The binder, a nanobody, covered a largely helical surface of a VRR-NUC domain-containing protein. A helix near the start of the target chain supplied most of this surface and a helical stretch near the end supplied the rest, presenting a mix of hydrophobic, amide and charged side chains.

Target sequence: MKESDIQSQIINYLQILEKQGKLFFQRINNTAIYDPVGKRWRSLAKGTKKGFPDILVLKDSKCIGLEVKTSKGKQSKEQEEMEILMKEHGAAYYVVRSLEEVINIVEKIN

Starting nanobody: EVQLVESGGGLVQPGGSLTLSCAASGFTFSDYSMAWYRQAPGKKRELVAGILSSGTTFYMDSVKGRFTISRDNAKNSVYLQMNSLRAEDTAVYYCAALPSIGSDPSDYRDYWGQGTLVTVSS

Folding the sequences together gives this model.
Amino acid sequence: MKESDIQSQIINYLQILEKQGKLFFQRINNTAIYDPVGKRWRSLAKGTKKGFPDILVLKDSKCIGLEVKTSKGKQSKEQEEMEILMKEHGAAYYVVRSLEEVINIVEKIN
Amino acid sequence: EVQLVESGGGLVQPGGSLTLSCAASGFTFSDYSMAWYRQAPGKKRELVAGILSSGTTFYMDSVKGRFTISRDNAKNSVYLQMNSLRAEDTAVYYCAALPSIGSDPSDYRDYWGQGTLVTVSS
């Protein structure tokens, strides 16, 4: 299963919960964006940090970063550094490899 | 024309079971996430359970372990098996079809059924 397929499943789940007022989430684009009109890759916007998690979740006053990987995918050095930094400032950070892991995480947030 | 038609509601004693069905037409059913919601008198409509187009399910705490959501893409149908029913499960139950990531942006519309009444009383 591709990483993008796993991420789509997670986003579909989070959208359902957000519509019910159970959480807030935001997908974070950490990659260059292809501009089909200009036919070029565009760099990330100013203030964007490398290694930031793919998805940010806010629920019950908790801030949770979700980094999506395939079963064999590993964090980059920048992602490992971001995990340390986020945890130092009171956020949670999880590397997740399936929707089921995200469901378990979200259900445990009080 | 999109249609979601719920059935299977009725009167049941506490501890009893019911199976709700929702037949869908007018859209590509396999591309949609499906969910059951319920609305008790005087309360806001609340999510009960969801099933993604992938088949992955999730449940609200109030029904976890008692309710099971499933889908049959060949029959364009979604089901809710309700076991160990309690008085607080009394509500009108609604089937909903929810757009998935990757759908055409111009087609970001939720679809809802008319509802089916479930009454749990002794």

All structures and binding outcomes here came from computational prediction, not measurement. Nanobody residues are numbered sequentially, not by an antibody scheme.

At the outset, the binder's CDR2 residues L52 and F58 flanked target Y13, while binder L47, F58 and L98 gathered around target I16. Binder I101 lay against target I11 and Q15, and binder K64 and D110 formed salt bridges with target E107 and K19, respectively. Each mutant was built from, and compared with, the best design so far, called the template.

## T56→R and I101→S

Benchmarked against the template, the T56→R, I101→S mutant ranked far lower for predicted binding. T56 in CDR2 had rested on target L99, and I101 in CDR3 on target I11 and Q15, with a backbone hydrogen bond to target N12. The mutant could not be placed reliably. Serine offers little hydrophobic surface and arginine is a poor partner for leucine, so either change could have been responsible.

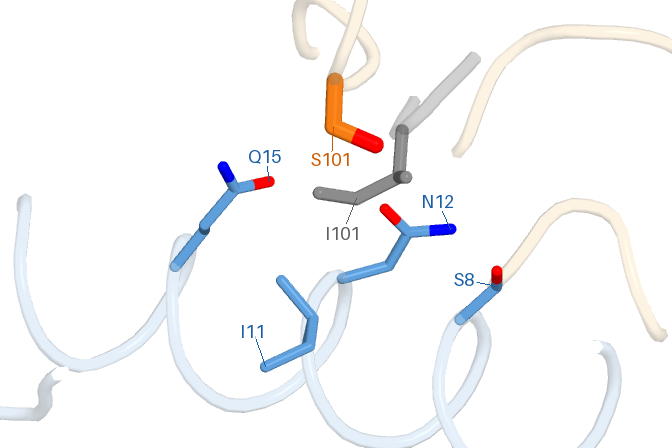
I101→S is overlaid on the template's pose near target S8, I11, N12 and Q15, with the old side chain gray, the new one orange and target residues blue. These views use one predicted model apiece and draw its polar contacts as dashes; only those that persist from model to model count as bonds in the text.

## P99→L and I101→S

Judged against the template, P99→L with I101→S conferred greatly diminished predicted binding. Binder P99 had only grazed target Q15 and K19, and no dependable complex emerged after the changes. Removing the proline may have loosened CDR3, while serine may again have cost hydrophobic contact.

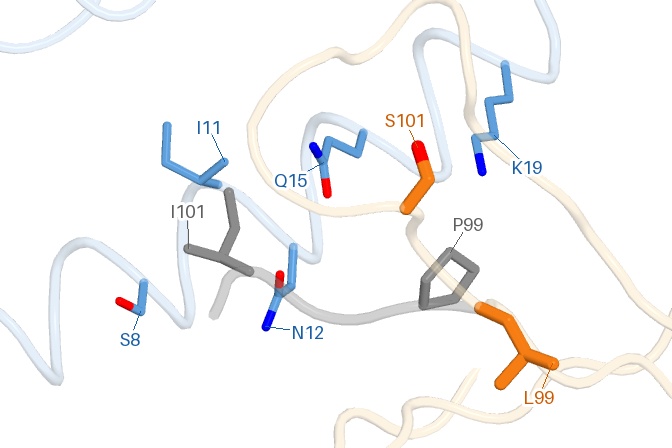
P99→L and I101→S are overlaid on the template's pose beside target I11, N12, Q15 and K19.

## F58→I and S100→L

In the F58→I, S100→L mutant, the binder's modelled hold on the target was far weaker. The F58 ring had spanned target Y13, I16 and L17, whereas S100 in CDR3 merely brushed target N12. The mutant's orientation was uncertain, but isoleucine plausibly could not cover the same patch as the ring.

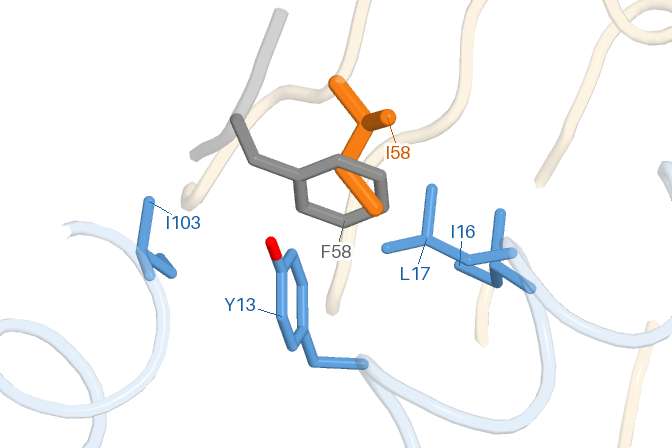
F58→I is shown with target Y13, I16, L17 and I103.

## S33→N and S54→D

With S33→N and S54→D, binding was predicted to improve. In CDR1, S33 had scarcely reached target N12 and I16, but asparagine hydrogen-bonded to N12. In CDR2, aspartate turned serine's simple contact with target Q9 into a hydrogen bond. The longer polar side chains probably reached these amides more easily, though their contributions could not be separated.

Binder T56 also gained a hydrogen bond to target Q9 as it and binder L52 left target L99. Binder L47 lost its backbone hydrogen bond to target Q20, and binder D61 approached the like-charged target E107. This mutant became the template.

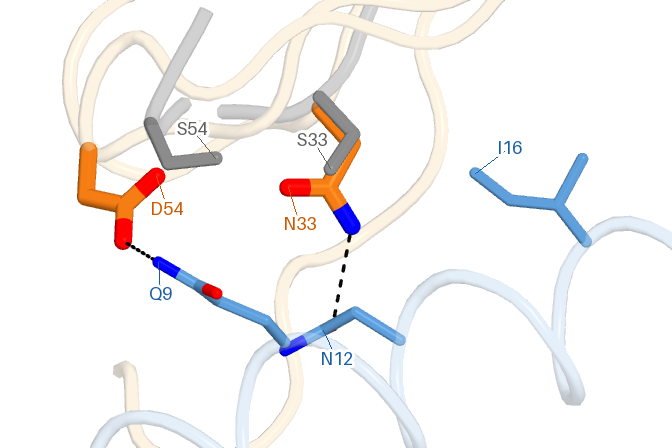
S33→N and S54→D are shown with target Q9, N12 and I16.

## T56→Q and I101→N

The T56→Q, I101→N mutant's predicted affinity sank far below the template's. Glutamine kept the hydrogen bond to target Q9 and reached target L99. Asparagine retained contact with target I11 and the backbone bond to N12 but lost Q15, and binder N33 stopped hydrogen-bonding to target N12. A polar group beside the target's isoleucine may have been costly.

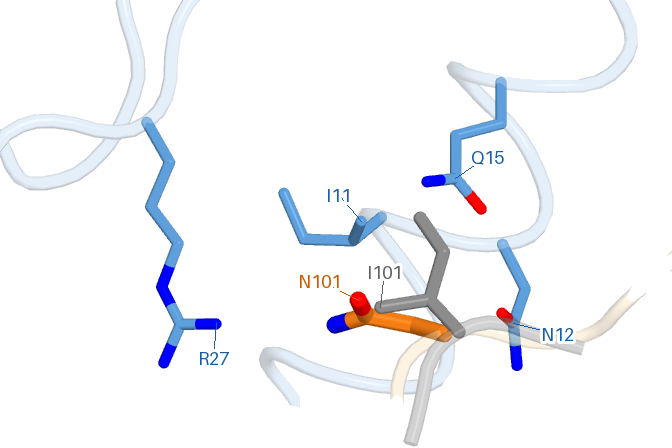
I101→N is shown with target I11, N12, Q15 and R27.

## T56→I and I101→K

Versus the template, the T56→I, I101→K mutant was predicted to be the weaker binder. Isoleucine gave up the hydrogen bond to target Q9, and lysine made no lasting contact where I101 had met target I11, N12 and Q15. Either loss could explain the decline, although the contacts did not explain why it was milder than the previous mutant's.

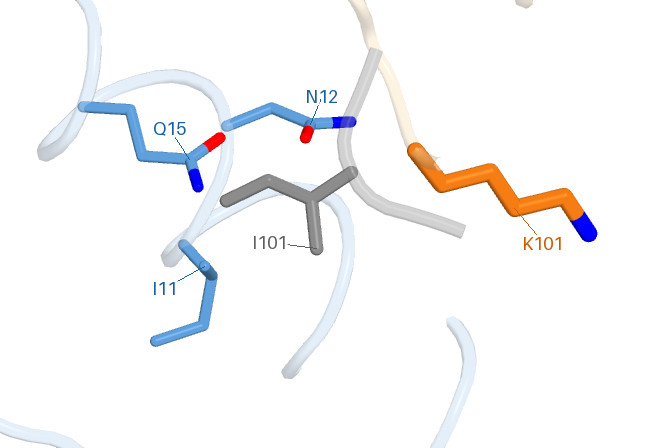
I101→K is shown with target I11, N12 and Q15.

## F58→I and I101→L

Set against the template, the F58→I, I101→L mutant ranked far lower for computed binding. F58 had been covering target Y13, I16, L99 and I103, and the mutant had no well-defined placement. Both replacements were hydrophobic, suggesting that shape mattered at one or both positions.

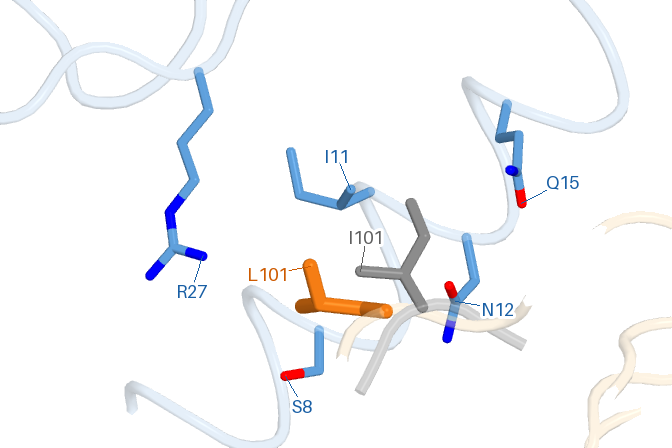
I101→L is shown with target S8, I11, N12, Q15 and R27.

## L52→T and Y59→W

The CDR2 changes L52→T and Y59→W conferred much poorer predicted binding than the template had. L52 had leaned on target Q9 and N12, while Y59 only skimmed target I103 and E107. No convincing complex remained. Threonine may have been too short to fill leucine's place, or tryptophan too bulky for the edge of the interface.

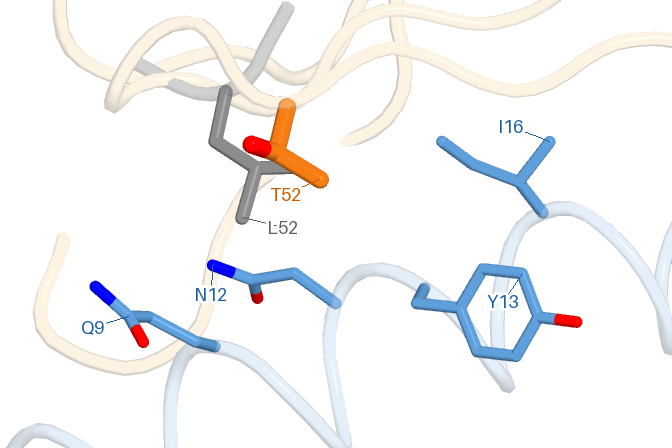
L52→T is shown with target Q9, N12, Y13 and I16.

## I101→K and D110→R

With I101→K and D110→R in CDR3, the binder's predicted grip was far weaker. D110 had formed a salt bridge with target K19, so arginine would be expected to turn attraction into repulsion, while lysine would bring a charge toward target I11. The mutant's position was too uncertain to confirm either effect.

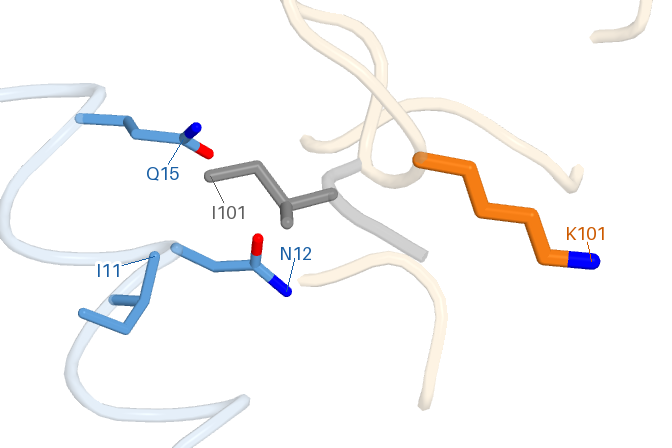
I101→K is shown beside target I11, N12 and Q15.

## T56→Y and L98→Y

Making T56→Y and L98→Y was predicted to improve binding. Binder position 56 left target Q9, its new ring lying on target L99 and I103 and its hydroxyl bonding to the backbone of E100. In CDR3, Y98 kept leucine's contact with target I16 and extended to K19. Both rings plausibly buried more surface, and both were carried forward in the new template.

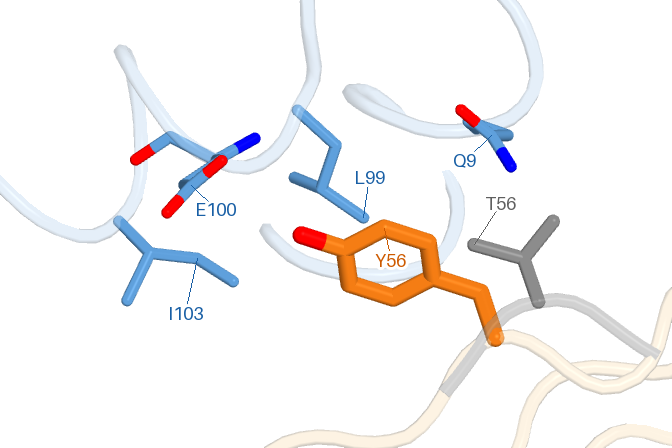
T56→Y is shown with target Q9, L99, E100 and I103.

## Y56→Q and Y98→R

The computed affinity of the Y56→Q, Y98→R mutant fell far below the template's. With the rings gone from target L99 and I103 and from target I16 and K19, no reliable arrangement was found. Glutamine probably covered less hydrophobic surface, and arginine may have been repelled by the target's lysine.

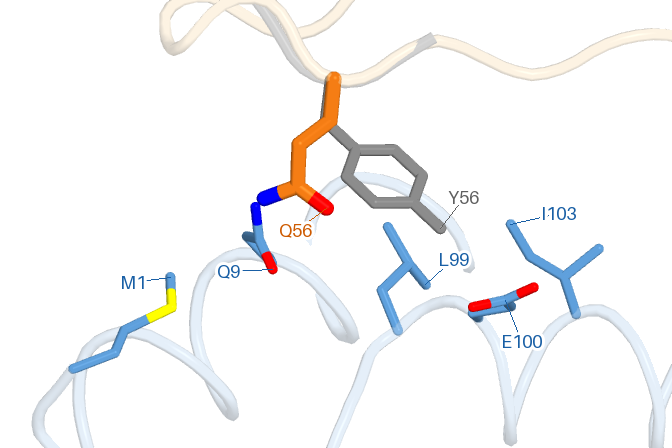
Y56→Q is overlaid on the template's pose near target Q9, L99, E100 and I103.

## Y56→F and S100→R

Versus the template, the Y56→F, S100→R mutant was predicted to be about as good a binder. Phenylalanine lost the hydrogen bond to the target's E100 backbone but lay against Q9, L99, E100 and I103. Arginine hardly reached target N12, to which binder S100 had by now been hydrogen-bonded. Neither bond appeared essential, and the template was kept.

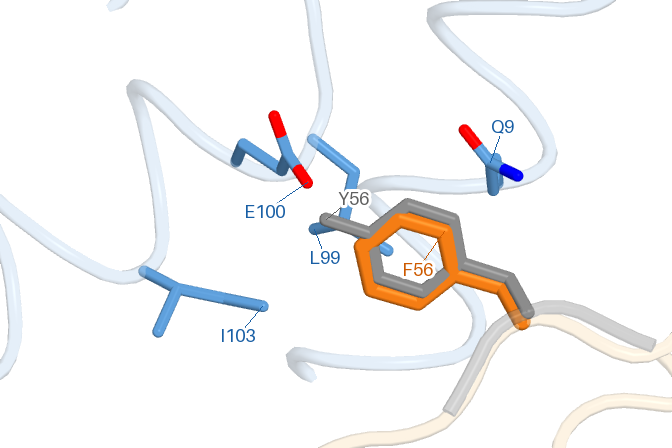
Y56→F is shown with target Q9, L99, E100 and I103.

## Y56→F and F58→M

Compared with the template, the Y56→F, F58→M mutant ranked far lower for predicted binding. F58 had sat against target Y13 and I16, and the mutant could not be positioned with any certainty. Since phenylalanine at 56 had just been tolerated, the likelier cause was trading the flat ring at 58 for flexible methionine.

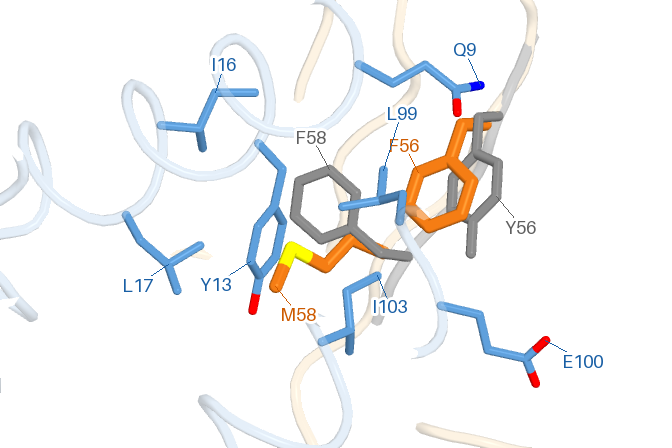
Y56→F and F58→M are overlaid on the template's pose near target Y13, I16, L99 and I103.

## N33→F and Y56→I

Relative to the template, N33→F with Y56→I conferred sharply diminished modelled binding. No trustworthy complex resulted. Phenylalanine could not replace asparagine's hydrogen bond to target N12 and may have crowded it, while isoleucine probably lacked tyrosine's reach toward target L99 and I103.

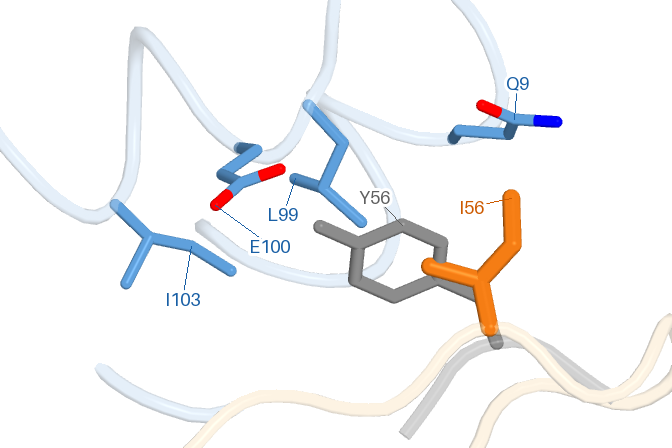
Y56→I is shown with target Q9, L99, E100 and I103.

## F58→M and I101→S

In the F58→M, I101→S mutant, the predicted hold on the target was much weaker. F58 had covered target Y13 and I16, and I101 now nestled against target S8, I11 and N12. The mutant had no clear binding mode, consistent with disturbing either contact or both.

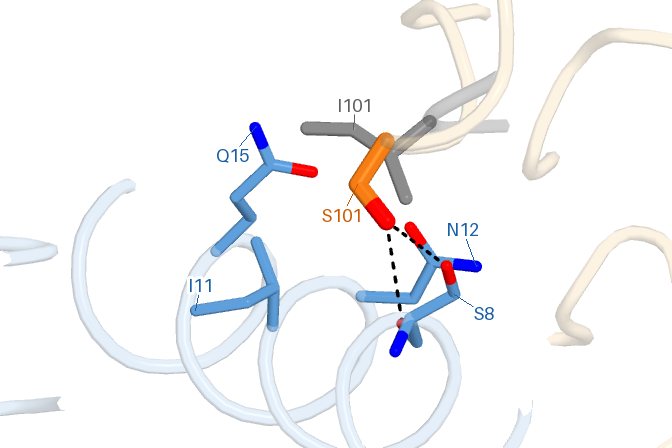
I101→S is shown with target S8, I11, N12 and Q15.

## Y56→F and I101→V

With Y56→F and I101→V, binding was expected to improve. Phenylalanine stayed on target L99 and I103 and replaced the hydrogen bond to E100 with close packing. Valine preserved isoleucine's contacts with target S8, I11 and N12, including the backbone bond. The earlier level outcome with Y56→F hinted that the smaller, still β-branched valine helped, but the contacts did not explain the gain. This mutant became the template.

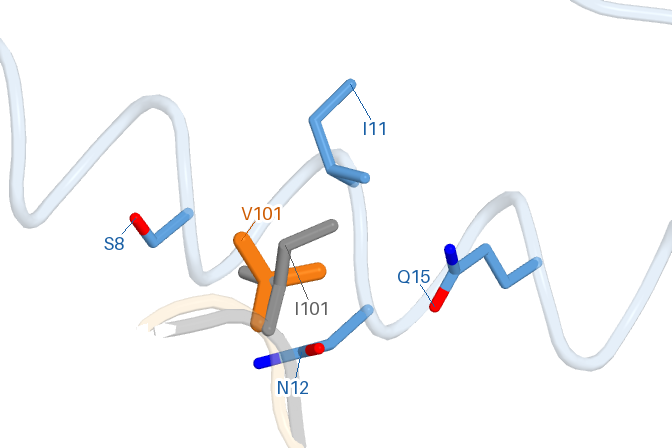
I101→V is shown with target S8, I11, N12 and Q15.

## F56→Y and V101→T

The F56→Y, V101→T mutant's predicted affinity dropped below the template's. Tyrosine regained its bond to the target's E100 backbone. Threonine added a hydrogen bond to target N12 and stayed on I11, but lost S8. It is shaped much like valine, so the cost of burying its hydroxyl may have outweighed the new bond, though tyrosine could also have contributed.

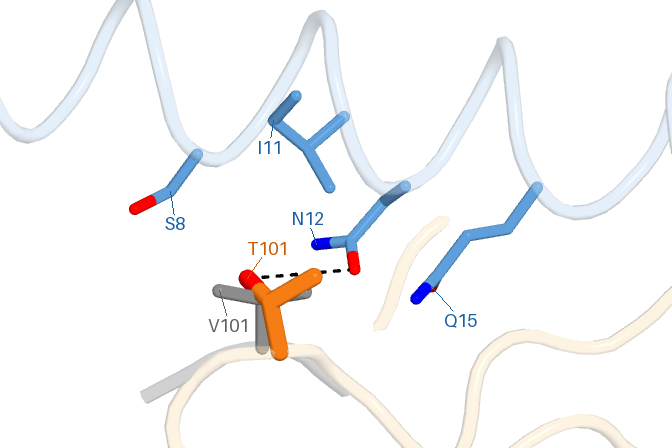
V101→T is shown with target S8, I11, N12 and Q15.

## N33→H and F58→D

Against the template, the N33→H, F58→D mutant was predicted to be by far the weaker binder. Its placement was unresolved. Aspartate would put a charge against target Y13 and I16, where the ring had been, and histidine may not have reproduced asparagine's hydrogen bond to target N12.

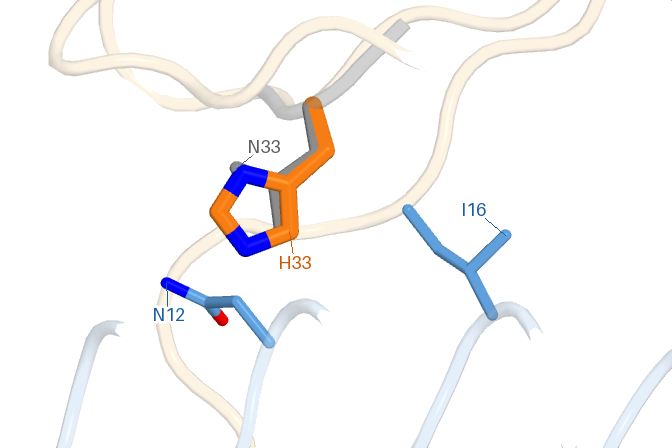
N33→H is overlaid on the template's pose beside target N12 and I16.

## What the target wants

The best design carried S33→N, S54→D, T56→F, L98→Y and I101→V. It had a confidently modelled interface and was predicted to bind far better than the starting nanobody.

Final sequence: EVQLVESGGGLVQPGGSLTLSCAASGFTFSDYNMAWYRQAPGKKRELVAGILSDGFTFYMDSVKGRFTISRDNAKNSVYLQMNSLRAEDTAVYYCAAYPSVGSDPSDYRDYWGQGTLVTVSS

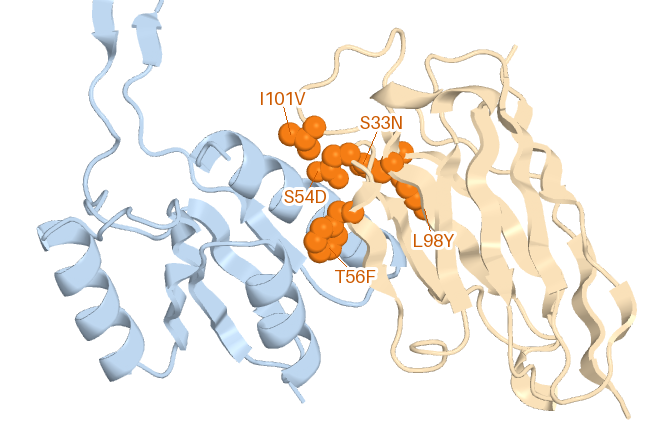
The final complex is shown with the target pale blue, the binder pale orange and the side chains that differ from the start as orange spheres.

Because changes came in pairs, preferences at single positions remain inferences. The predictions favored aromatic binder residues over the target's hydrophobic patches: phenylalanine or tyrosine at 56 on L99 and I103, phenylalanine at 58 on Y13 and I16, and tyrosine at 98 on I16 and K19. At binder position 101 they favored a compact, β-branched hydrophobic residue, valine or isoleucine, against target I11. Short polar side chains, N33 and D54, suited the target amides N12 and Q9. The best design also kept binder L52 against those amides and the salt bridges from binder K64 and D110.

The predictions argued against replacing binder F58, even with another hydrophobic residue, and against serine, asparagine, threonine or lysine at 101. Mutants with a ring at 33, threonine at 52, or arginine at 98 or 110 near target K19 also fared poorly.